Reshaping a nanobody against an archaeal peptidase A2 domain

A glutamate, carrying a negative charge, sat on a helix among largely hydrophobic neighbours. It marked our site on a peptidase A2 domain-containing protein from unclassified Candidatus Bathyarchaeota, and facing it was a nanobody of 116 residues. Nothing here was measured in the laboratory: all structures and binding effects were computational predictions.

The target sequence was: MIVKAEVTLKGLRGSEKCRALVDTGAIMTVVDRSLAEAIGVTYTSRKRSLTSATGHKLVGEIAIVRELTVEDEVLDYEKVLVVEFDGEVKKALRKLDVNDSIILGVTSVELASFLPDTTTGKLRKIEAFLF

The starting nanobody was: EVQLVESGGGLVQAGGSLRLFCAASGFTSSDYVTAWLRQAPGKRREWVALITPLGITKYADSVKDRFTISRDNAKNTVSLQMNSLKPEDTAIYFCARVLGSGDVLWGQGTQVTVSS

The two are predicted to dock like this:
């Protein structure tokens, strides 16, 4: 099953609470530039490319989100890649019934102590697998 | 068949150190979460430390700053360095691995005994 998670991004100017696609092929969380500007992120002037689970290269700027909440776990000063999502990417995300402006990456998931559970389509705490 | 084998347990005096090893066959240790858990006599099994595929480490509060989990990719092992051991650390220590399916592999356990 496709894995989705509830996230909240808080920046310098605002916040966005939404359901995000979890992409285990993306090492960093990726945020659309319009959303990044709306919440207010701190850019680092560093560029990076990532390869998505579908094999597409994403090139963007590394930025800091003041607070990224993954389900019930808060991450302070989380690094994200800010990318211009094109219309086809946004359309594909909407068809999956997730926010069209964010893809939750594996670093954020692991830092928040979750693993994707493909049998339920949700994140589960790592400790929950052990009991 | 995939197996996890713990080693390095034994008897040690309080304040001493011990290093546990978890060796895996059939899997690359860096592909999965590896955790250490322990069970003391008469107590429930408790989580101790874990390391993620990205190398992120997490610790239970009771062992933080005394225990260090690490991974040696060349030897395909995960280890637990236990320093400043206390009698309360006496337990059977288990290595566990969370698979991509969500299933968990367990080792047989290794006894750690800390004498006063």
């Amino acid at each position: 099953m496709i894995v989705k998670a509830e996230v909240t991004l808080k920046g310098l100017r605002g916040s966005e609470k939404c359901r995000a696609l979890v992409d285990t092929g993306a090492i960093m969380t990726v945020v659309d530039r319009s959303l990044a500007e709306a919440i207010g992120v701190t850019y680092t002037s560093r560029k990076r490319s990532l390869t998505s689970a579908t094999g597409h290269k994403l090139v963007g700027e590394i930025a800091i989100v003041r607070e990224l909440t993954v389900e019930d776990e808060v991450l302070d000063y989380e690094k994200v890649l800010v990318v211009e999502f094109d219309g086809e990417v946004k359309k594909a995300l909407r068809k999956l019934d997730v926010n069209d402006s964010i893809i939750l990456g594996v670093t954020s998931v692991e830092l928040a102590s979750f693993l994707p559970d493909t049998t339920t389509g949700k994140l589960r705490k790592i400790e929950a697998f052990l009991f | 068949e995939v197996q996890l084998v713990e080693s390095g347990g034994g008897l040690v005096q309080a304040g001493g150190s011990l290093r546990l090893f978890c060796a895996a066959s059939g899997f690359t240790s860096s592909d999965y979460v590896t955790a250490w858990l322990r069970q003391a006599p008469g107590k429930r099994r408790e989580w101790v430390a874990l390391i993620t595929p990205l190398g992120i480490t997490k610790y239970a509060d009771s062992v933080k700053d005394r225990f260090t989990i690490s991974r040696d990719n060349a030897k395909n092992t995960v280890s637990l360095q236990m320093n400043s051991l206390k009698p309360e650390d006496t337990a059977i220590y288990f290595c566990a691995r969370v698979l991509g399916s969500g299933d968990v592999l367990w080792g047989q356990g290794t006894q750690v005994t800390v004498s006063s």

Numbering ran sequentially along each chain, with no antibody scheme. The glutamate was target Glu110, and the binder's CDR2 loop surrounded it with Thr52, Leu54 and Ile56, while binder Lys58 hydrogen-bonded nearby. CDR1, CDR3 and the framework covered target Leu115 and much of the tail from Ile126 to Phe131. A script chose the replacements, making each mutant from the best design so far, the working design.

1. The mutant carrying Thr52Ile in CDR2 and Gly102Leu in CDR3 was predicted to underperform the starting design badly. Binder Thr52 had hydrogen-bonded to target Glu110, which isoleucine's side chain cannot do, and Gly102 had grazed target Phe129. The mutant could not be placed reliably on the target, so its contacts were unknown.

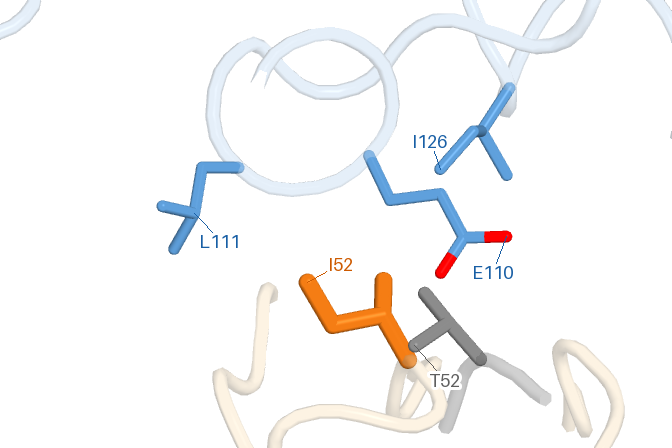
Thr52Ile beside target Glu110, Leu111 and Ile126, with the old side chain gray, the new one orange and target residues blue. Dashes in these pictures mark polar contacts in a single prediction; the text goes by what most predictions agree on, which may be fewer bonds.

2. Should Ala35Leu in CDR1 and Pro53Gln in CDR2 be made, the model said, recognition would deteriorate. Binder Ala35 had rested on target Leu130, and Pro53 had brushed target Glu110. No dependable complex emerged, though crowding at 35 or a looser loop without proline were plausible causes.

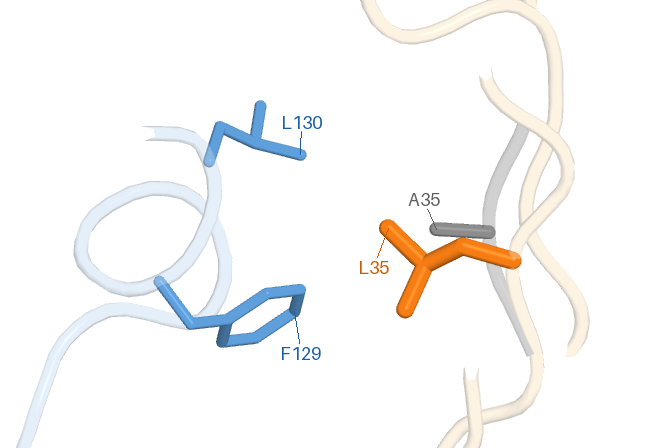
Ala35Leu beside target Phe129 and Leu130.

3. With Ala35Arg and Pro53Asn in place, predicted binding was far weaker than for the working design. The binding mode was again unresolved. A long, charged arginine seemed ill suited to facing target Leu130, but the loss of proline could also have been responsible.

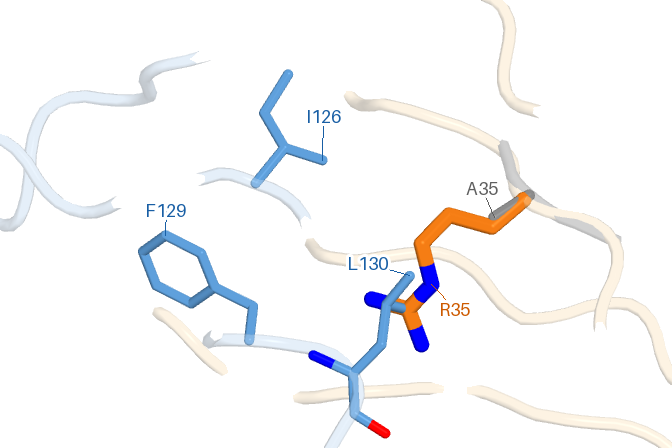
Ala35Arg, laid onto the earlier design's pose, near target Ile126, Phe129 and Leu130.

4. Once Pro53Val and Leu54Phe were in CDR2, computed affinity was lower. Binder Leu54 had nestled against target Val106, Thr107 and Glu110, its backbone hydrogen-bonding to the glutamate. Phenylalanine kept the hydrophobic character and added bulk, but with the docking uncertain, I could not separate its effect from the valine's.

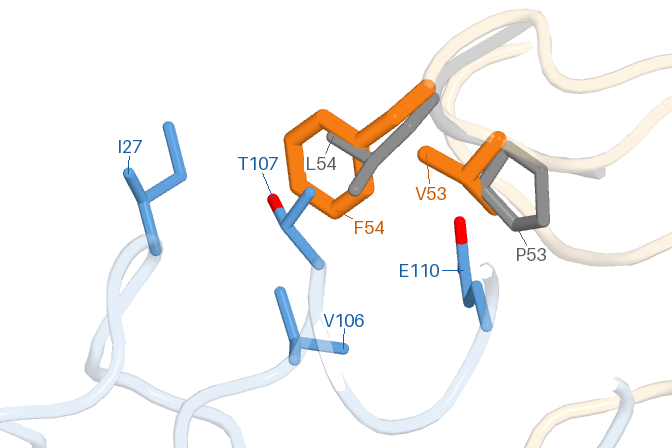
Leu54Phe and Pro53Val with target Ile27, Val106, Thr107 and Glu110.

5. Per the model, Ala96Met, at the base of CDR3, probably lowered affinity. The alanine had only skimmed target Leu130, and the mutant found no convincing position. This replacement came alone, so the cost belonged to methionine, perhaps because there was little room for it.

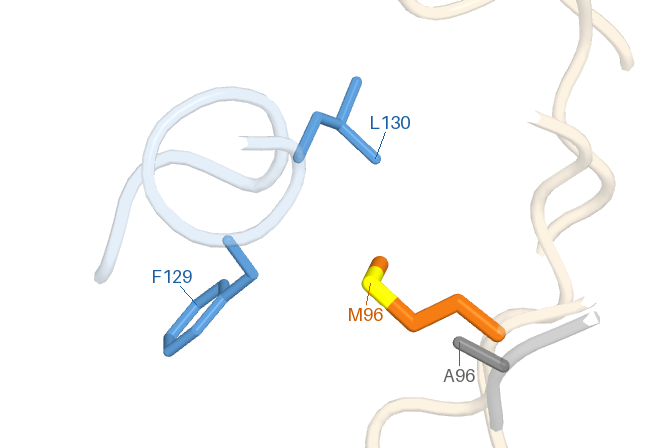
Ala96Met near target Faces Phe129 and Leu130.

6. The pair Thr52Pro and Gly102Ala gave a predicted loss of affinity. Proline removed the hydroxyl available to target Glu110 and restricted the backbone, while alanine took away some CDR3 flexibility. No trustworthy structure showed which mattered.

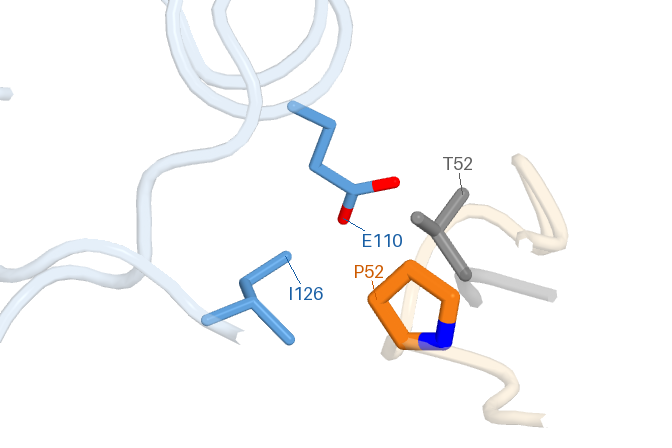
Thr52Pro beside target Glu110 and Ile126.

7. Carrying Leu54Asn and Ile56Asn, the nanobody fell short of the working design in modelled binding. Both original side chains had lain against the target helix, with Ile56 on target Glu110 and Leu111. The new arrangement was uncertain, but two small amides presumably covered that surface poorly.

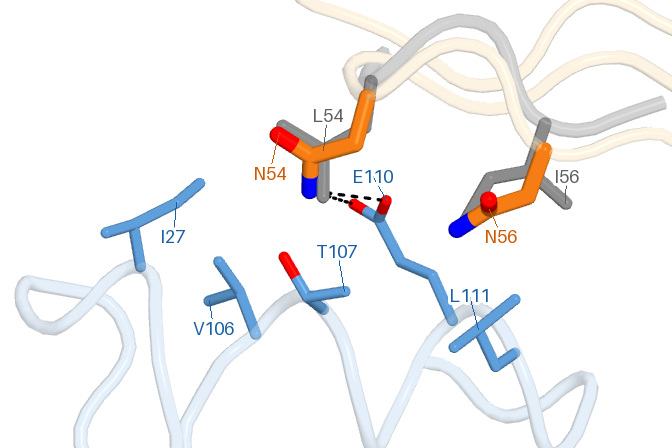
Leu54Asn and Ile56Asn with target Ile27, Val106, Thr107, Glu110 and Leu111.

8. If Leu54His and Lys58Tyr were made, recognition was expected to improve, and this became the working design. Binder His54 kept the backbone bond to target Glu110, added a second hydrogen bond to it, and packed against target Ile27 and Val106, leaving Thr107. Its ring offered both a flat surface and a hydrogen-bond donor. Lys58 had bonded to target Ser113 and the Leu111 backbone; Tyr58 leaned on Ser113 and bonded to the backbones of target Glu110, Leu111 and Ser113. Binder Val104 lost its hold on target Phe129.

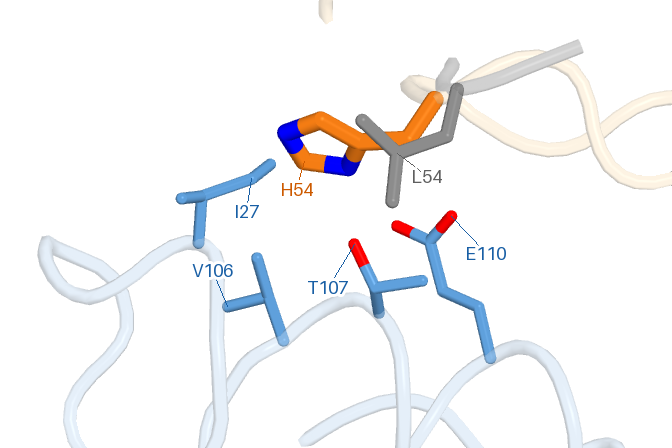
Leu54His among target Ile27, Val106, Thr107 and Glu110.

9. With Thr52Ser and His54Asp, computed binding was much weaker. Both original residues had hydrogen-bonded to target Glu110. Serine kept a hydroxyl, but aspartate put a negative charge where it might repel the glutamate. That remained an inference, since the complex was poorly defined.

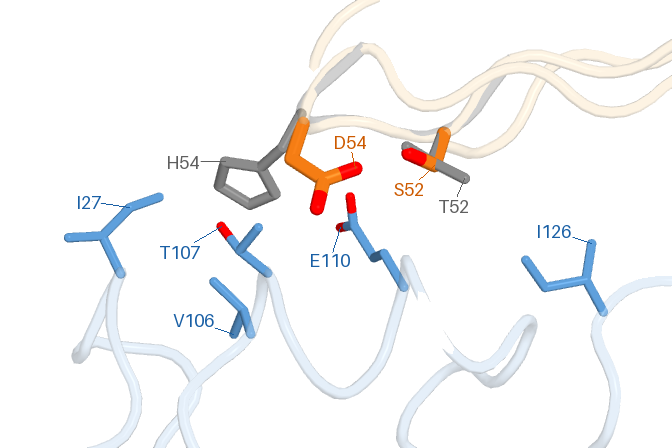
His54Asp and Thr52Ser, laid onto the earlier design's pose, with target Ile27, Val106, Thr107, Glu110 and Ile126.

10. Once Ser29Leu in CDR1 and His54Ala were introduced, predicted affinity dropped sharply. The model settled on no clear orientation. Binder Ser29 had made no lasting contact, so I suspected the missing histidine ring, which had packed on the target and bonded to its Glu110.

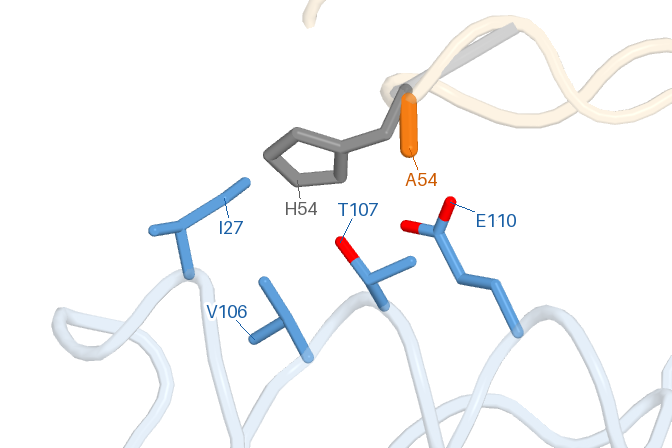
His54Ala, laid onto the earlier design's pose, near target Ile27, Val106, Thr107 and Glu110.

11. According to the model, Thr52Pro with Tyr58Gln probably cut affinity severely. The pair disturbed two hydrogen-bonding positions, one facing target Glu110 and the other the backbone around target Leu111. Without a reliable structure, I could not tell whether glutamine took over any of tyrosine's bonds.

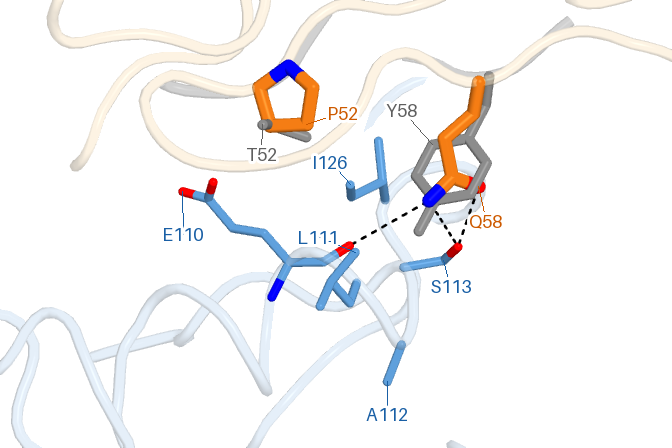
Tyr58Gln and Thr52Pro with target Glu110, Leu111, Ala112, Ser113 and Ile126.

12. The reversion Tyr58Lys brought a predicted gain in affinity and was carried forward. Lysine gave up tyrosine's wider contacts and restored the original bonds to target Ser113 and the Leu111 backbone. Binder Trp47 now met target Phe131, and binder Val104 regained target Phe129, so lysine may have allowed a better overall seating. The working design now differed from the start only by Leu54His, which isolated histidine's benefit.

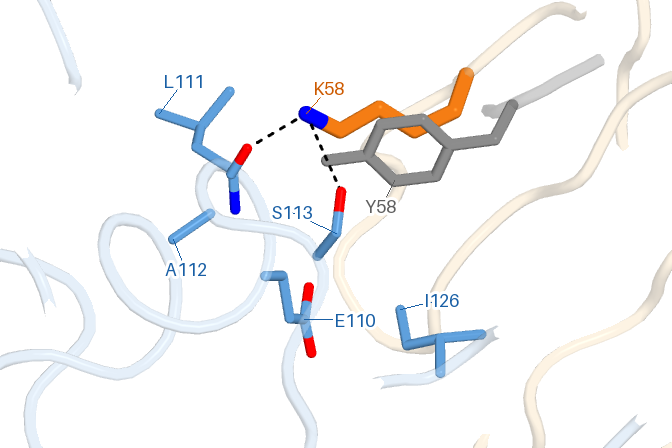
Tyr58Lys beside target Glu110, Leu111, Ala112, Ser113 and Ile126.

13. The mutant with Thr52Tyr and, in CDR3, Leu99Asp outperformed the working design in predicted binding and succeeded it. Tyr52 traded threonine's hydrogen bond for broad packing across target Glu110, Ser113 and Ile126. Leu99 had lacked a steady partner, and Asp99 just brushed target Leu115 and Ile126. Binder Pro53 reached target Leu115, the binder's Gly100 backbone bonded to target Arg124, and binder Val104 left target Phe129. The ring's reach was an attractive explanation, though the aspartate could have contributed.

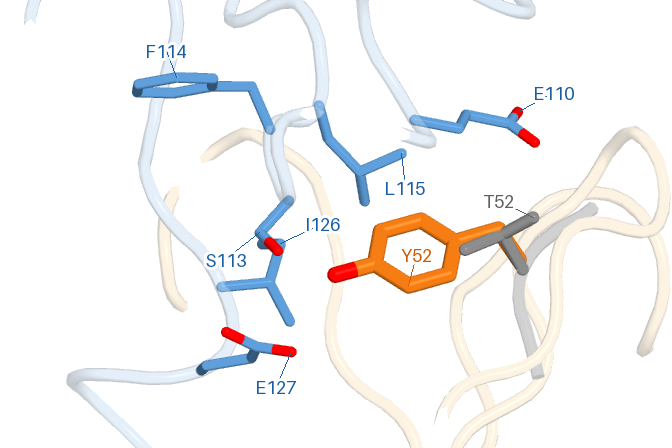
Thr52Tyr with target Glu110, Ser113, Phe114, Leu115, Ile126 and Glu127.

14. Should Val98Met and Asp99Ser be made in CDR3, the model indicated, recognition would improve, and both were kept. Binder Val98 had by then been packing on target Ile126 and Leu130, whereas Met98 only grazed target Leu115 and Ile126. Ser99 lightly touched target Leu115 and Arg124. Binder Trp106 gained target Phe131, while binder Ala35 and Leu37 lost target Leu130. These contacts did not explain the gain.

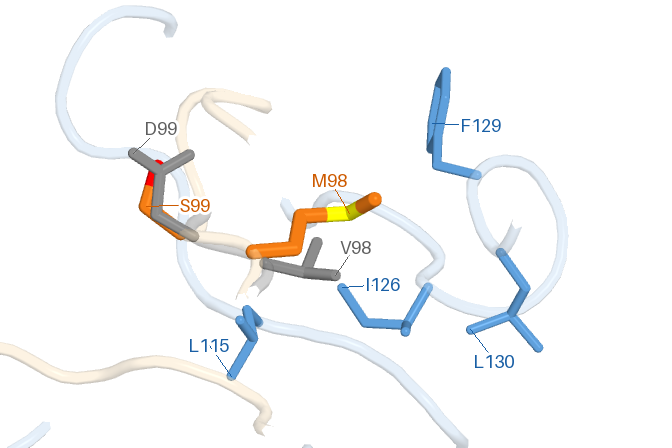
Val98Met and Asp99Ser near target Leu115, Ile126, Phe129 and Leu130.

15. With Leu50Met in CDR2 and Ser99Asp in place, modelled binding was about the same, and the working design stood. Binder Leu50 no longer had a steady contact, and methionine merely skimmed target Ile126, Glu127 and Ala128. Asp99 stayed peripheral, adding a light touch on target Ile126. Even a new bond from binder Lys58 to the target's Glu110 backbone brought no net benefit.

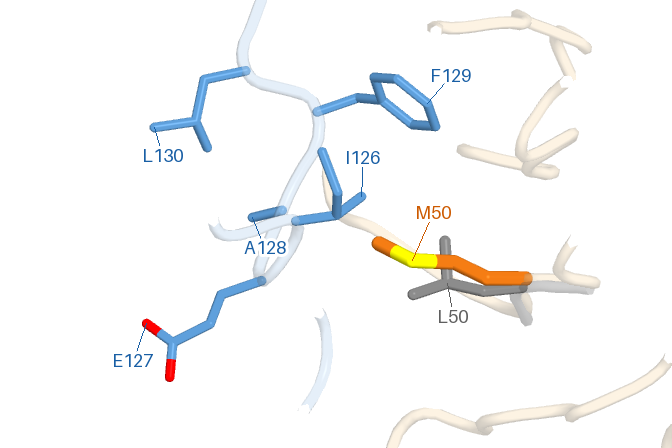
Leu50Met beside target Ile126, Glu127, Ala128, Phe129 and Leu130.

16. Once Ile56Asn and Ser99Val were in the sequence, expected affinity was far lower. Asparagine hardly reached target Glu110 and Leu111, where isoleucine had packed, and Val99 only brushed target Leu115 and Phe129. Binder Val104 recovered target Phe129, but Val33 lost target Ile126, Pro53 lost target Leu115, and His54 lost its backbone bond to target Glu110. Removing the hydrophobic support at 56 may have loosened CDR2.

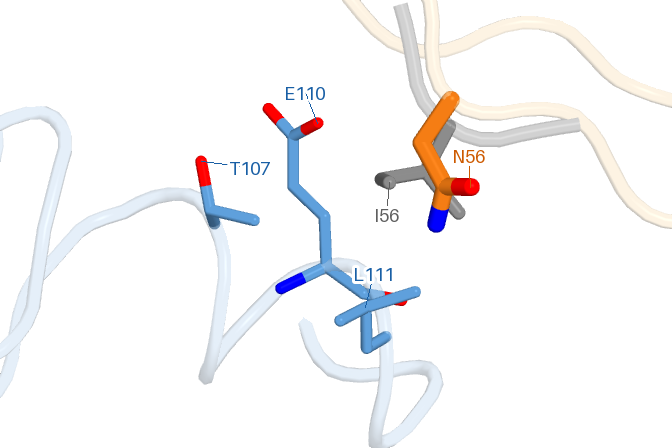
Ile56Asn near target Thr107, Glu110 and Leu111.

17. Per the model, Tyr32Trp in CDR1 with Tyr52Ile probably lowered affinity greatly. Trp32 gave up tyrosine's faint contact with target Leu115. Ile52 still packed on target Glu110 and Ile126 but missed Ser113, suggesting that hydrophobicity without the ring's reach was insufficient. Binder Pro53 gained packing on target Glu110, but Lys58 lost its bond to the target's Leu111 backbone, and the binder's Ser101 backbone lost one to target Arg124.

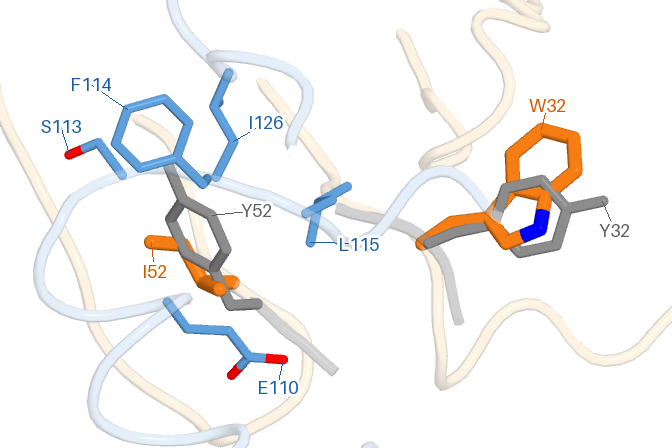
Tyr52Ile and Tyr32Trp with target Glu110, Ser113, Phe114, Leu115 and Ile126.

18. The pair Ile56Val and Gly100Asn gave a large predicted loss of affinity. Valine kept isoleucine's partners, target Glu110 and Leu111. Asn100 retained glycine's backbone bond to target Arg124, packed on target Leu115 and Pro116, and bonded to the Pro116 backbone, while binder Ser101 lost its bond to that arginine. The contacts hardly accounted for so large a drop, though the loop may have needed glycine's flexibility.

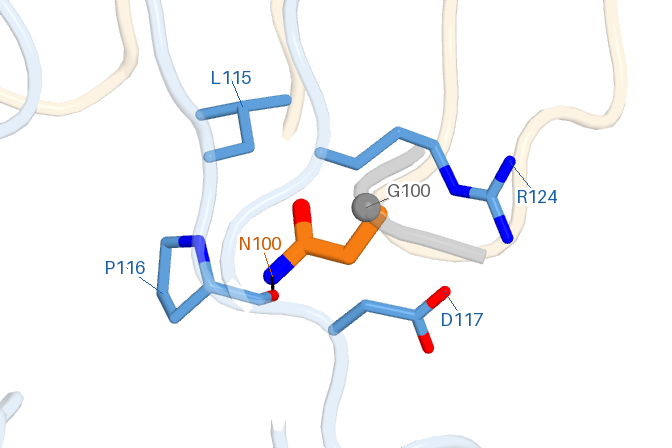
Gly100Asn beside target Leu115, Pro116, Asp117 and Arg124.

The overall best was mutant 14, which carried Thr52Tyr, Leu54His, Val98Met and Leu99Ser. Its interface was modelled with confidence, and its predicted binding was far better than at the start.

Its sequence was: EVQLVESGGGLVQAGGSLRLFCAASGFTSSDYVTAWLRQAPGKRREWVALIYPHGITKYADSVKDRFTISRDNAKNTVSLQMNSLKPEDTAIYFCARMSGSGDVLWGQGTQVTVSS

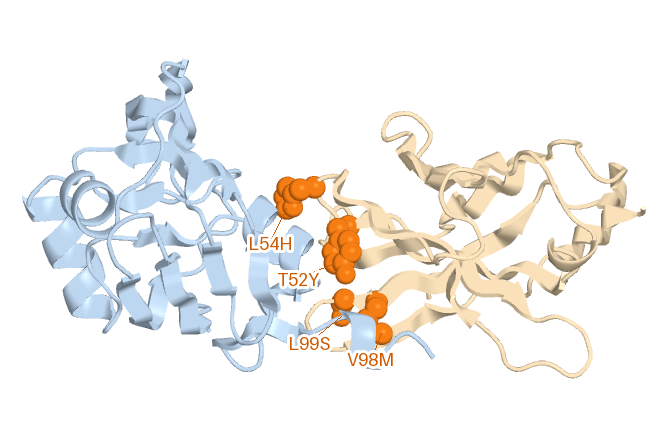
The whole final complex, with the target pale blue, the binder pale orange and side chains that differ from the start as orange spheres.

So what did this target want? The predictions favored a CDR2 wrapped around target Glu110. At binder position 54, that meant a histidine able both to pack and to hydrogen-bond. At 52, it meant a tyrosine spanning target Glu110, Ser113 and Ile126; at 56, an isoleucine against target Leu111; and at 58, a lysine bonding to target Ser113 and the Leu111 backbone. Around this core, binder Val33 and Pro53 covered target Leu115, binder Trp106 met target Phe131, and the backbones of binder Gly100 and Ser101 held target Arg124.

The predictions disfavored methionine at 96 and, relative to lysine, tyrosine at 58. More tentatively, since these came in pairs, they argued against small or acidic residues at 54, polar or shorter ones at 56, proline or isoleucine at 52, bulk at 35, and replacing Pro53 or Gly100. Above all, they favored keeping the packing and hydrogen bonds around the glutamate together, ahead of simply adding contacts.